Reshaping a minibinder against a Cellvibrio DUF3077 protein

The target is a DUF3077 domain-containing protein from Cellvibrio, or possibly one domain of it. Its binding site is a largely helical surface where aliphatic and aromatic side chains lie among polar ones. All structures and binding outcomes described here are computed predictions, not measurements.

Target sequence: MENTDQYSFKPLSSNFGTDKVLFLNTEAPRLDIIDAANLRFTAAKDLISTIACMTIQDMPDNSITPICQAAHLLLSDAWDLLQVGIYKKGVGDE

Starting binder, 66 residues: DPVEELVELARRYGLDVEPAVEELSPETREALEILYRVYERNDDEESIEAIVLLFYAFVEIDRARR

The predicted pose of the binder on its target:
Amino acid sequence: MENTDQYSFKPLSSNFGTDKVLFLNTEAPRLDIIDAANLRFTAAKDLISTIACMTIQDMPDNSITPICQAAHLLLSDAWDLLQVGIYKKGVGDE
Amino acid sequence: DPVEELVELARRYGLDVEPAVEELSPETREALEILYRVYERNDDEESIEAIVLLFYAFVEIDRARR
């Protein structure tokens, strides 16, 4: 009941569980939100770059899937952050 | 063109990627070219699904950053 009228924290899409655990602070400065998104984009690109080099040598488990899933989580979070950062540019709260 | 190959691949899995792939930033295009090299070596069903989702995410974020 305390979280009444203000949506200062937005749950990330990556929470597809029963409980919302991870949130982004929508009241953070817009440029910080955009920086967080860009950081995650770059990290995902770096992960993919790493496994591209490793595929020259066989992976023991033929399992790029966990690394790709980690990169996808980063990009999902980057997307959520960008939606908020772009929205704040034009409107403020909403 | 590796990006066009990924577009066709995504369509096979039901993901319609934005036709504006020609407007991709150089950074994003580089990421997708690397992703295609991963696809060339990892064509099992689970890997392809993961690759397609990454492709879609990279493109959508690139568009949003514009």

The binder initially meets the target through its second and third helices. Binder I34, L35 and V38 cover the stretch from target I48 to A52, while binder L54, F58 and I61 lie across a surface that includes target F41, I48, C68, L75 and W79. Each variant adds several substitutions to the working design, the best sequence so far, and is compared with it.

Once R41S/N42V/D44P/E60Y is introduced, binding is expected to fall far below that of the starting design. Originally, binder R41 rests on target T55, binder N42 on target I64, and binder E60 on target W79. The variant cannot be placed reliably, so its contacts are unknown. Valine and proline may restrict the loop between the binding helices. The starting design is kept.

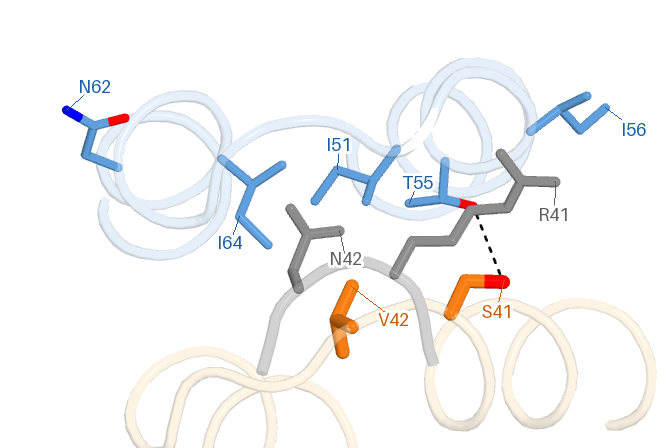
Binder N42V and R41S near target T55, I56 and I64, with old side chains in gray, new ones in orange and target residues in blue. The close-ups each come from a single predicted structure, whose polar contacts are dashed; the description keeps to bonds found in a majority of the models.

In silico, V38L/D44S/I61V should raise affinity for the target. The longer leucine at binder position 38 keeps target I51 and A52 and also reaches I48. In helix 3, the smaller V61 retains target F41, L75 and W79 while exchanging L82 for A78. Binder S44 has no consistent contact in this structure. Redistributing hydrophobic bulk may improve the fit, although no single substitution can be credited. This becomes the working design.

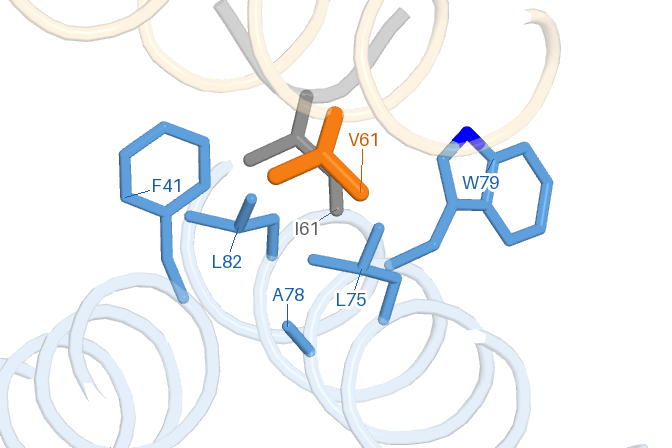
Binder I61V among target F41, L75, A78, W79 and L82.

After D43S/I51V/E60R, the modelled interface is plausibly more stable. Binder E60 only grazed target W79, whereas R60 lies against it, and arginine is chemically well suited to an aromatic ring. Binder V51 has a lighter hold on target I64 than isoleucine did, and loop position 43 has no steady partner before or after. The tryptophan contact is one possible explanation, and all three substitutions are carried forward.

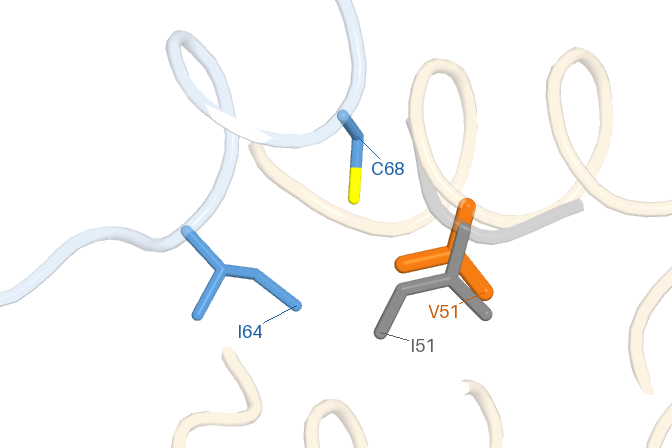
Binder I51V beside target I64 and C68.

According to the prediction, V7A/A57G/R65M makes the binder worse at holding the target. Glycine removes the methyl group that binder A57 placed against target L75. Binder M65 remains against target N38, F41 and L82 but lacks arginine's hydrogen bond to N38, and binder position 7 lies outside the interface. Which change matters is unresolved, and none is kept.

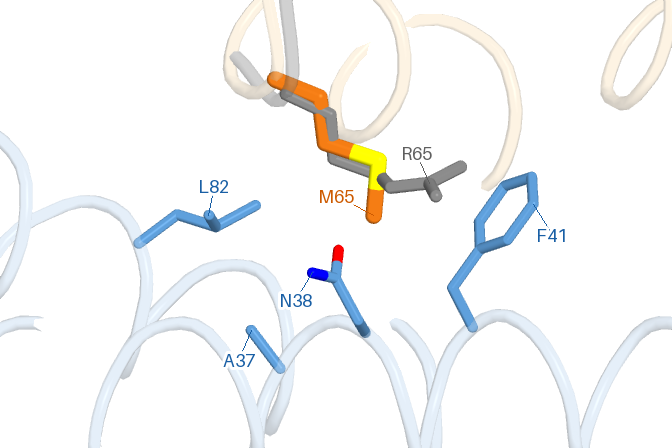
Binder R65M beside target A37, N38, F41 and L82.

With N42A/L54A/A57G, binding is expected to drop sharply relative to the working design. Each substitution trims a contacting side chain. Binder L54 covered target C68, A71 and H72, but alanine merely brushes H72 and L75. Binder positions 42 and 57 loosen from target I64 and L75 respectively, and the salt bridge from binder E30 to target K45 disappears. The losses may compound one another, and the variant is set aside.

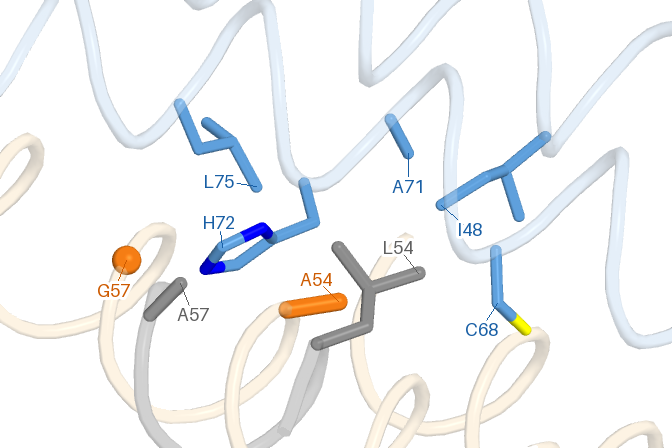
Binder L54A and A57G facing target C68, A71, H72 and L75.

A20V/L54A/R60L should greatly lower the computed affinity. It removes both the binder leucine lying on target C68, A71 and H72 and the arginine lying on target W79, while binder A20 had no regular contact. Disturbing both patches of helix 3 together may be too much, but no dependable arrangement emerges to test that idea. The working design stands.

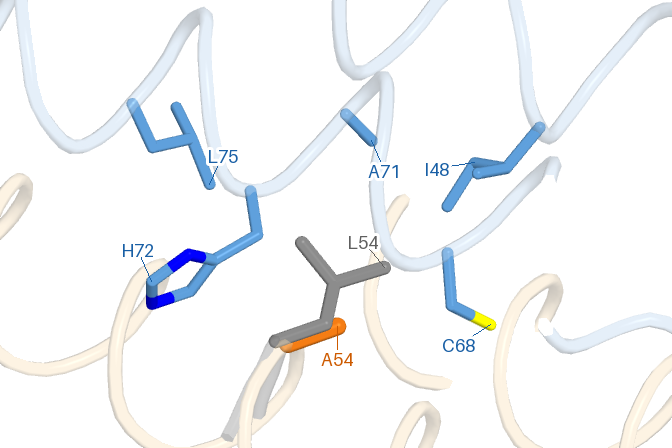
Binder L54A, laid onto the earlier design's pose, near target C68, A71 and H72.

The predicted interface after V3I/N42A/L53Y/R65M is plausibly more stable. Binder M65 again exchanges the hydrogen bond to target N38 for packing, its flexible nonpolar chain suiting target F41 and L82. Binder A42 only skims target D61 and I64, binder Y53 remains marginal to target H72, and binder I3 has no steady contact. Elsewhere, binder I34, R37 and L38 gain target A52, I56 and M59 respectively, while the salt bridge to target K45 is lost. This shift along helix 2 may explain the gain. All four substitutions enter the working design, including two previously seen in unfavorable combinations.

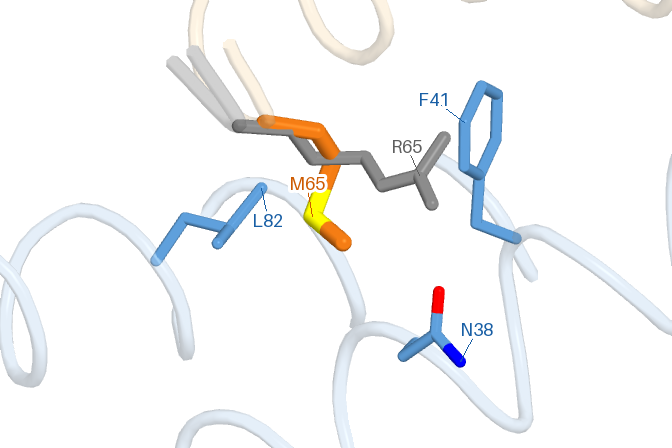
Binder R65M with target N38, F41 and L82.

By prediction, L32A/E45P/I48K leaves the binder no better or worse at holding the target. None of these binder positions consistently touches the target before or after. The salt bridge from binder E30 to target K45 returns, while a backbone hydrogen bond that binder S44 now makes to target D61 is lost. Such indirect changes may offset each other, and the variant is not adopted.

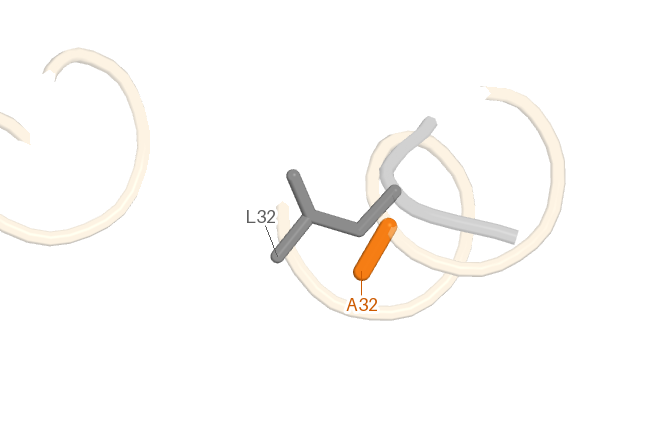
Binder L32A, with no target residue close enough to be drawn.

For V7A/E23D/A57G, binding is expected to stay level with the working design, which is retained. Binder positions 7 and 23 lie outside the interface. Binder G57 again loosens from target L75, but neighboring Y53 and L54 settle against target H72 and I48 respectively. The methyl group at binder position 57 thus appears dispensable in this background.

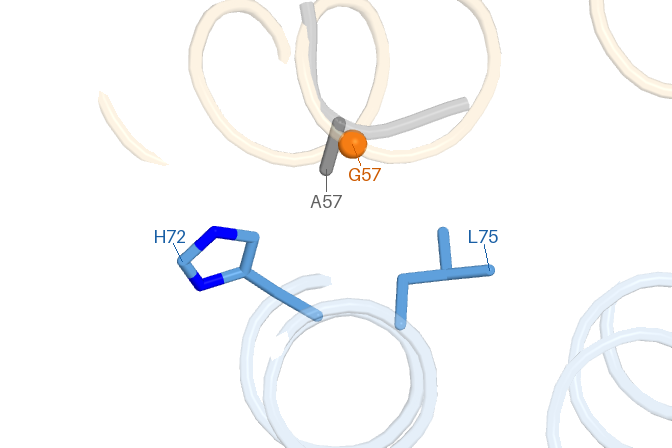
Binder A57G opposite target H72 and L75.

In silico, R37N/A57D/F58R/R60K should lower affinity substantially. Binder F58 spans target F41, A44, K45, I48 and L75, whereas arginine keeps only F41. Binder D57 gains a hydrogen bond to target H72 but brings a carboxylate against L75. Binder N37 and K60 preserve contact with target I56 and W79 respectively. Placing charges on a mostly nonpolar patch is a likely cost, and the variant is discarded.

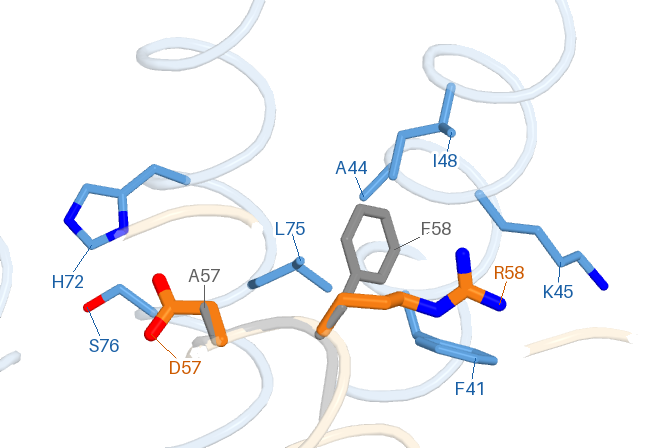
Binder F58R and A57D near target F41, A44, K45, I48, H72 and L75.

After T28R/S44Y/Y53L/V61W, the modelled interface is plausibly far less stable, with no reliable placement of the binder. Tryptophan may be too bulky for the space that binder V61 occupies among target F41, L75 and W79. Tyrosine may also disrupt the hydrogen bonding of binder S44 to target D61, while binder T28 and Y53 had only glancing contacts to lose. Nothing is carried forward.

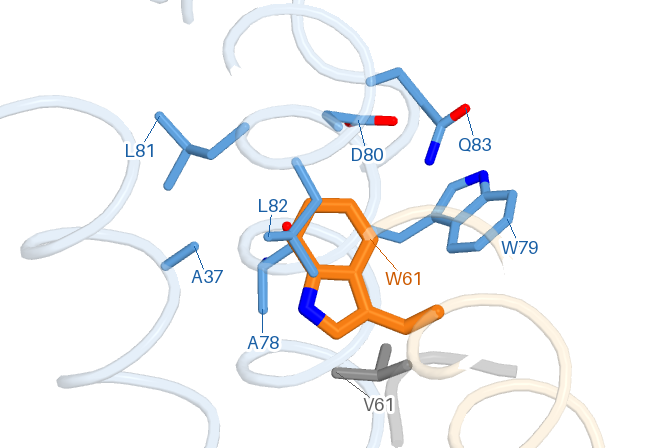
Binder V61W, laid onto the earlier design's pose, near target A78, W79 and L82.

According to the prediction, L38W/R41H/A50T makes the binder much worse at holding the target. Binder W38 keeps target I56 but trades M59 for I51 and I64. Binder H41 gives up arginine's packing against target I56 and Q57, and binder position 50 moves from target T65 to C68. Binder R37, E46 and S47 also lose contacts, suggesting that added bulk unsettles the region around the loop. The working design is unchanged.

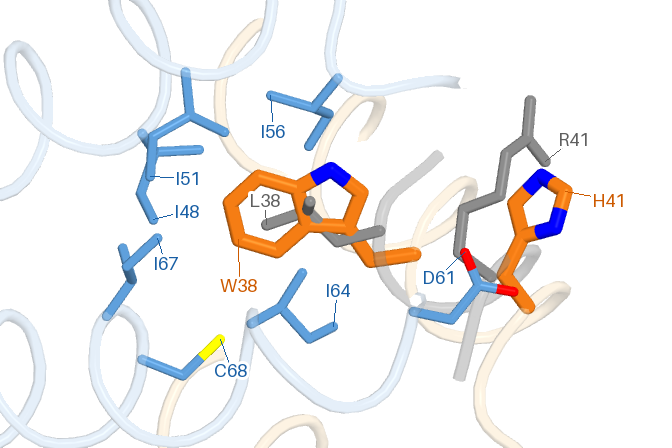
Binder L38W and R41H near target I51, I56, D61 and I64.

Once S44D/Y53L/R60L/V61L is made, binding is expected to decrease. Binder D44 loses serine's hydrogen bonds to target D61, whose like charge may repel it, although binder R41 gains a salt bridge there. Binder L60 scarcely reaches target W79, binder L61 exchanges target L75 for A78, and binder position 53 stays marginal. The loop and tryptophan losses could both contribute, and the variant is dropped.

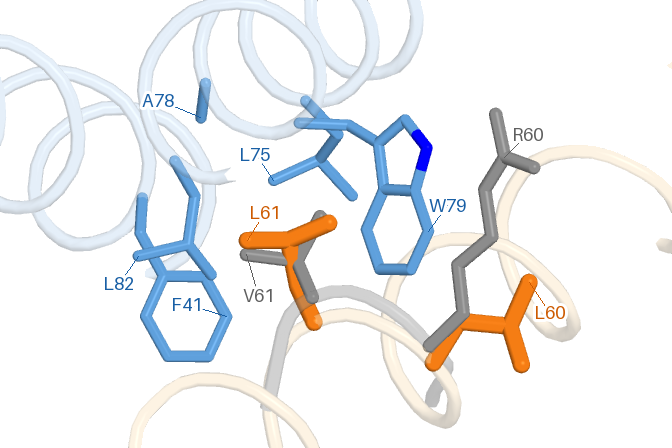
Binder V61L and R60L beside target F41, L75, A78 and W79.

R41T/S47N/Y53N/R60F should lower the computed affinity. Binder N47 replaces a hydrogen bond to target D61 with others to target S63, I64 and T65. Binder F60 still covers target W79, and binder N53 only grazes target H72. However, binder T41 loses target I56 and Q57, and helix 2 also gives up contacts with target A52 and M59. The new hydrogen bonds apparently fail to repay the lost packing, so the working design stays.

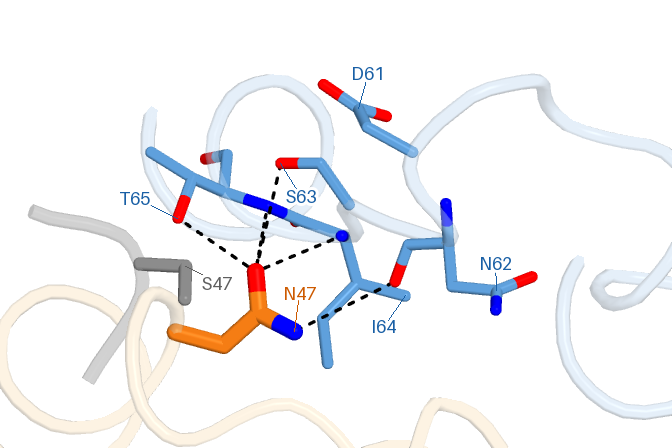
Binder S47N beside the target segment from D61 to T65.

The predicted interface after I34T/A42V/E46S/Y53F is plausibly much less stable. The smaller, more polar binder T34 keeps target I48 but loses A52, and binder S46 retreats from target T65. Binder V42 gains packing against target I64, while binder F53 remains peripheral. Binder R37 and L38 lose their hold on the target's I56 and M59 patch, again suggesting a poorer seat for helix 2. These substitutions are not kept.

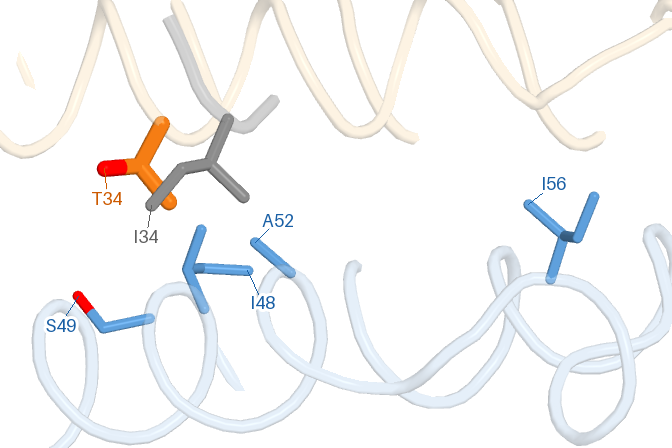
Binder I34T near target I48, S49, A52 and I56.

By prediction, L38M/Y53E/F58I/V61M makes the binder neither better nor worse at holding the target. Binder I58 retains only target L75 from phenylalanine's broad footprint. Meanwhile, binder M61 reaches target F41, A78, W79 and L82, binder M38 meets target I51, M59 and I67, and binder E53 just brushes target H72. The flexible methionines may compensate for the missing ring while keeping the surface nonpolar. The working design is retained.

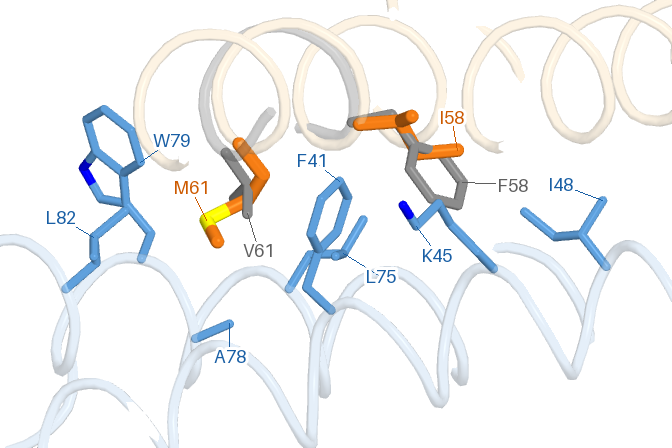
Binder V61M and F58I among target F41, L75, A78, W79 and L82.

With V7A/E22R/L54A, binding is expected to match that of the working design, which stays in place. Binder A54 keeps target C68 but loses A71 and H72, while binder positions 7 and 22 have no steady contacts. The large losses in earlier L54A variants therefore seem to depend on the surrounding sequence. Binder Y53, absent from those variants, now settles against target H72 and may compensate.

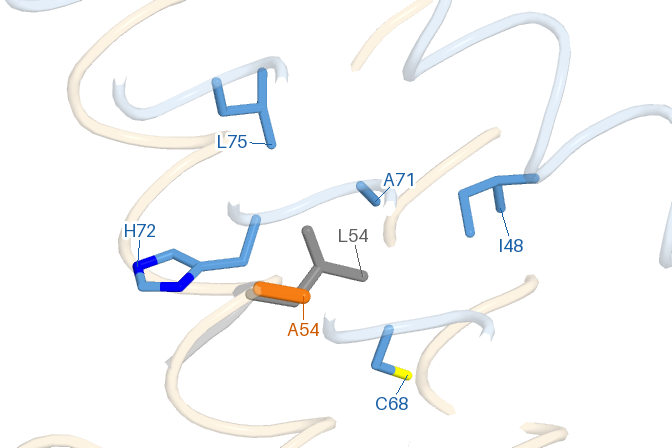
Binder L54A facing target I48, C68, A71, H72 and L75.

In silico, S44H/L54I/R60D should lower affinity greatly. Binder H44 loses the hydrogen bonds to target D61, and the short, acidic binder D60 hardly meets target W79. Binder I54 keeps target C68 and H72 but not A71, and binder R37 and L38 lose target I56. Simultaneous losses at both ends of the interface may explain the result, and the variant is rejected.

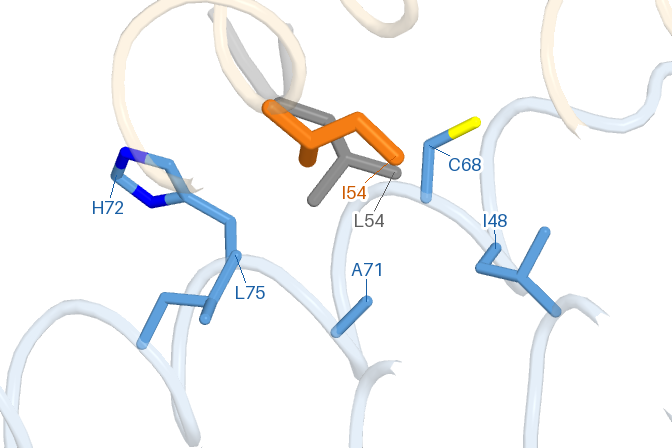
Binder L54I near target C68, A71 and H72.

The best design overall carries V3I/V38L/N42A/D43S/D44S/I51V/L53Y/E60R/I61V/R65M. It is predicted to bind far better than the starting design, and its interface is modelled with confidence.

Final binder: DPIEELVELARRYGLDVEPAVEELSPETREALEILYRLYERASSEESIEAVVYLFYAFVRVDRAMR

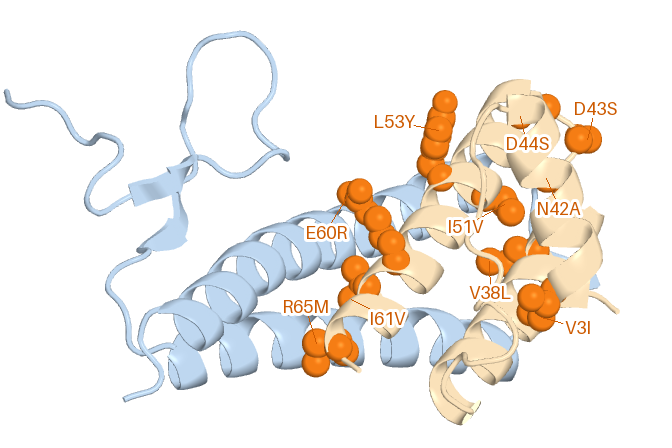
The whole final complex, with the target in pale blue, the binder in pale orange and side chains that differ from the start as orange spheres.

Because every variant combines substitutions, the preferences at single positions remain inferences. The predictions favor a nonpolar face on binder helix 3, with L54 against target C68, A71 and H72, and with binder F58, V61 and M65 across target F41, L75, W79 and L82. Alanine at binder position 54, or isoleucine at 58 alongside methionine at 61, is tolerated in a suitable background. Arginine is the favored residue at binder position 60, beside target W79.

On helix 2, the predictions favor medium-sized aliphatic residues at binder positions 34 and 38 and long arginines at 37 and 41, together covering target I48, A52, I56, Q57 and M59. Small serines at binder positions 43, 44 and 47 allow backbone or side-chain hydrogen bonds to target D61, whereas the salt bridge to target K45 appears optional. The predictions disfavor combinations that put charges at binder positions 57 and 58, place tryptophan at 38 or 61, shorten R41, or replace S44 or R60.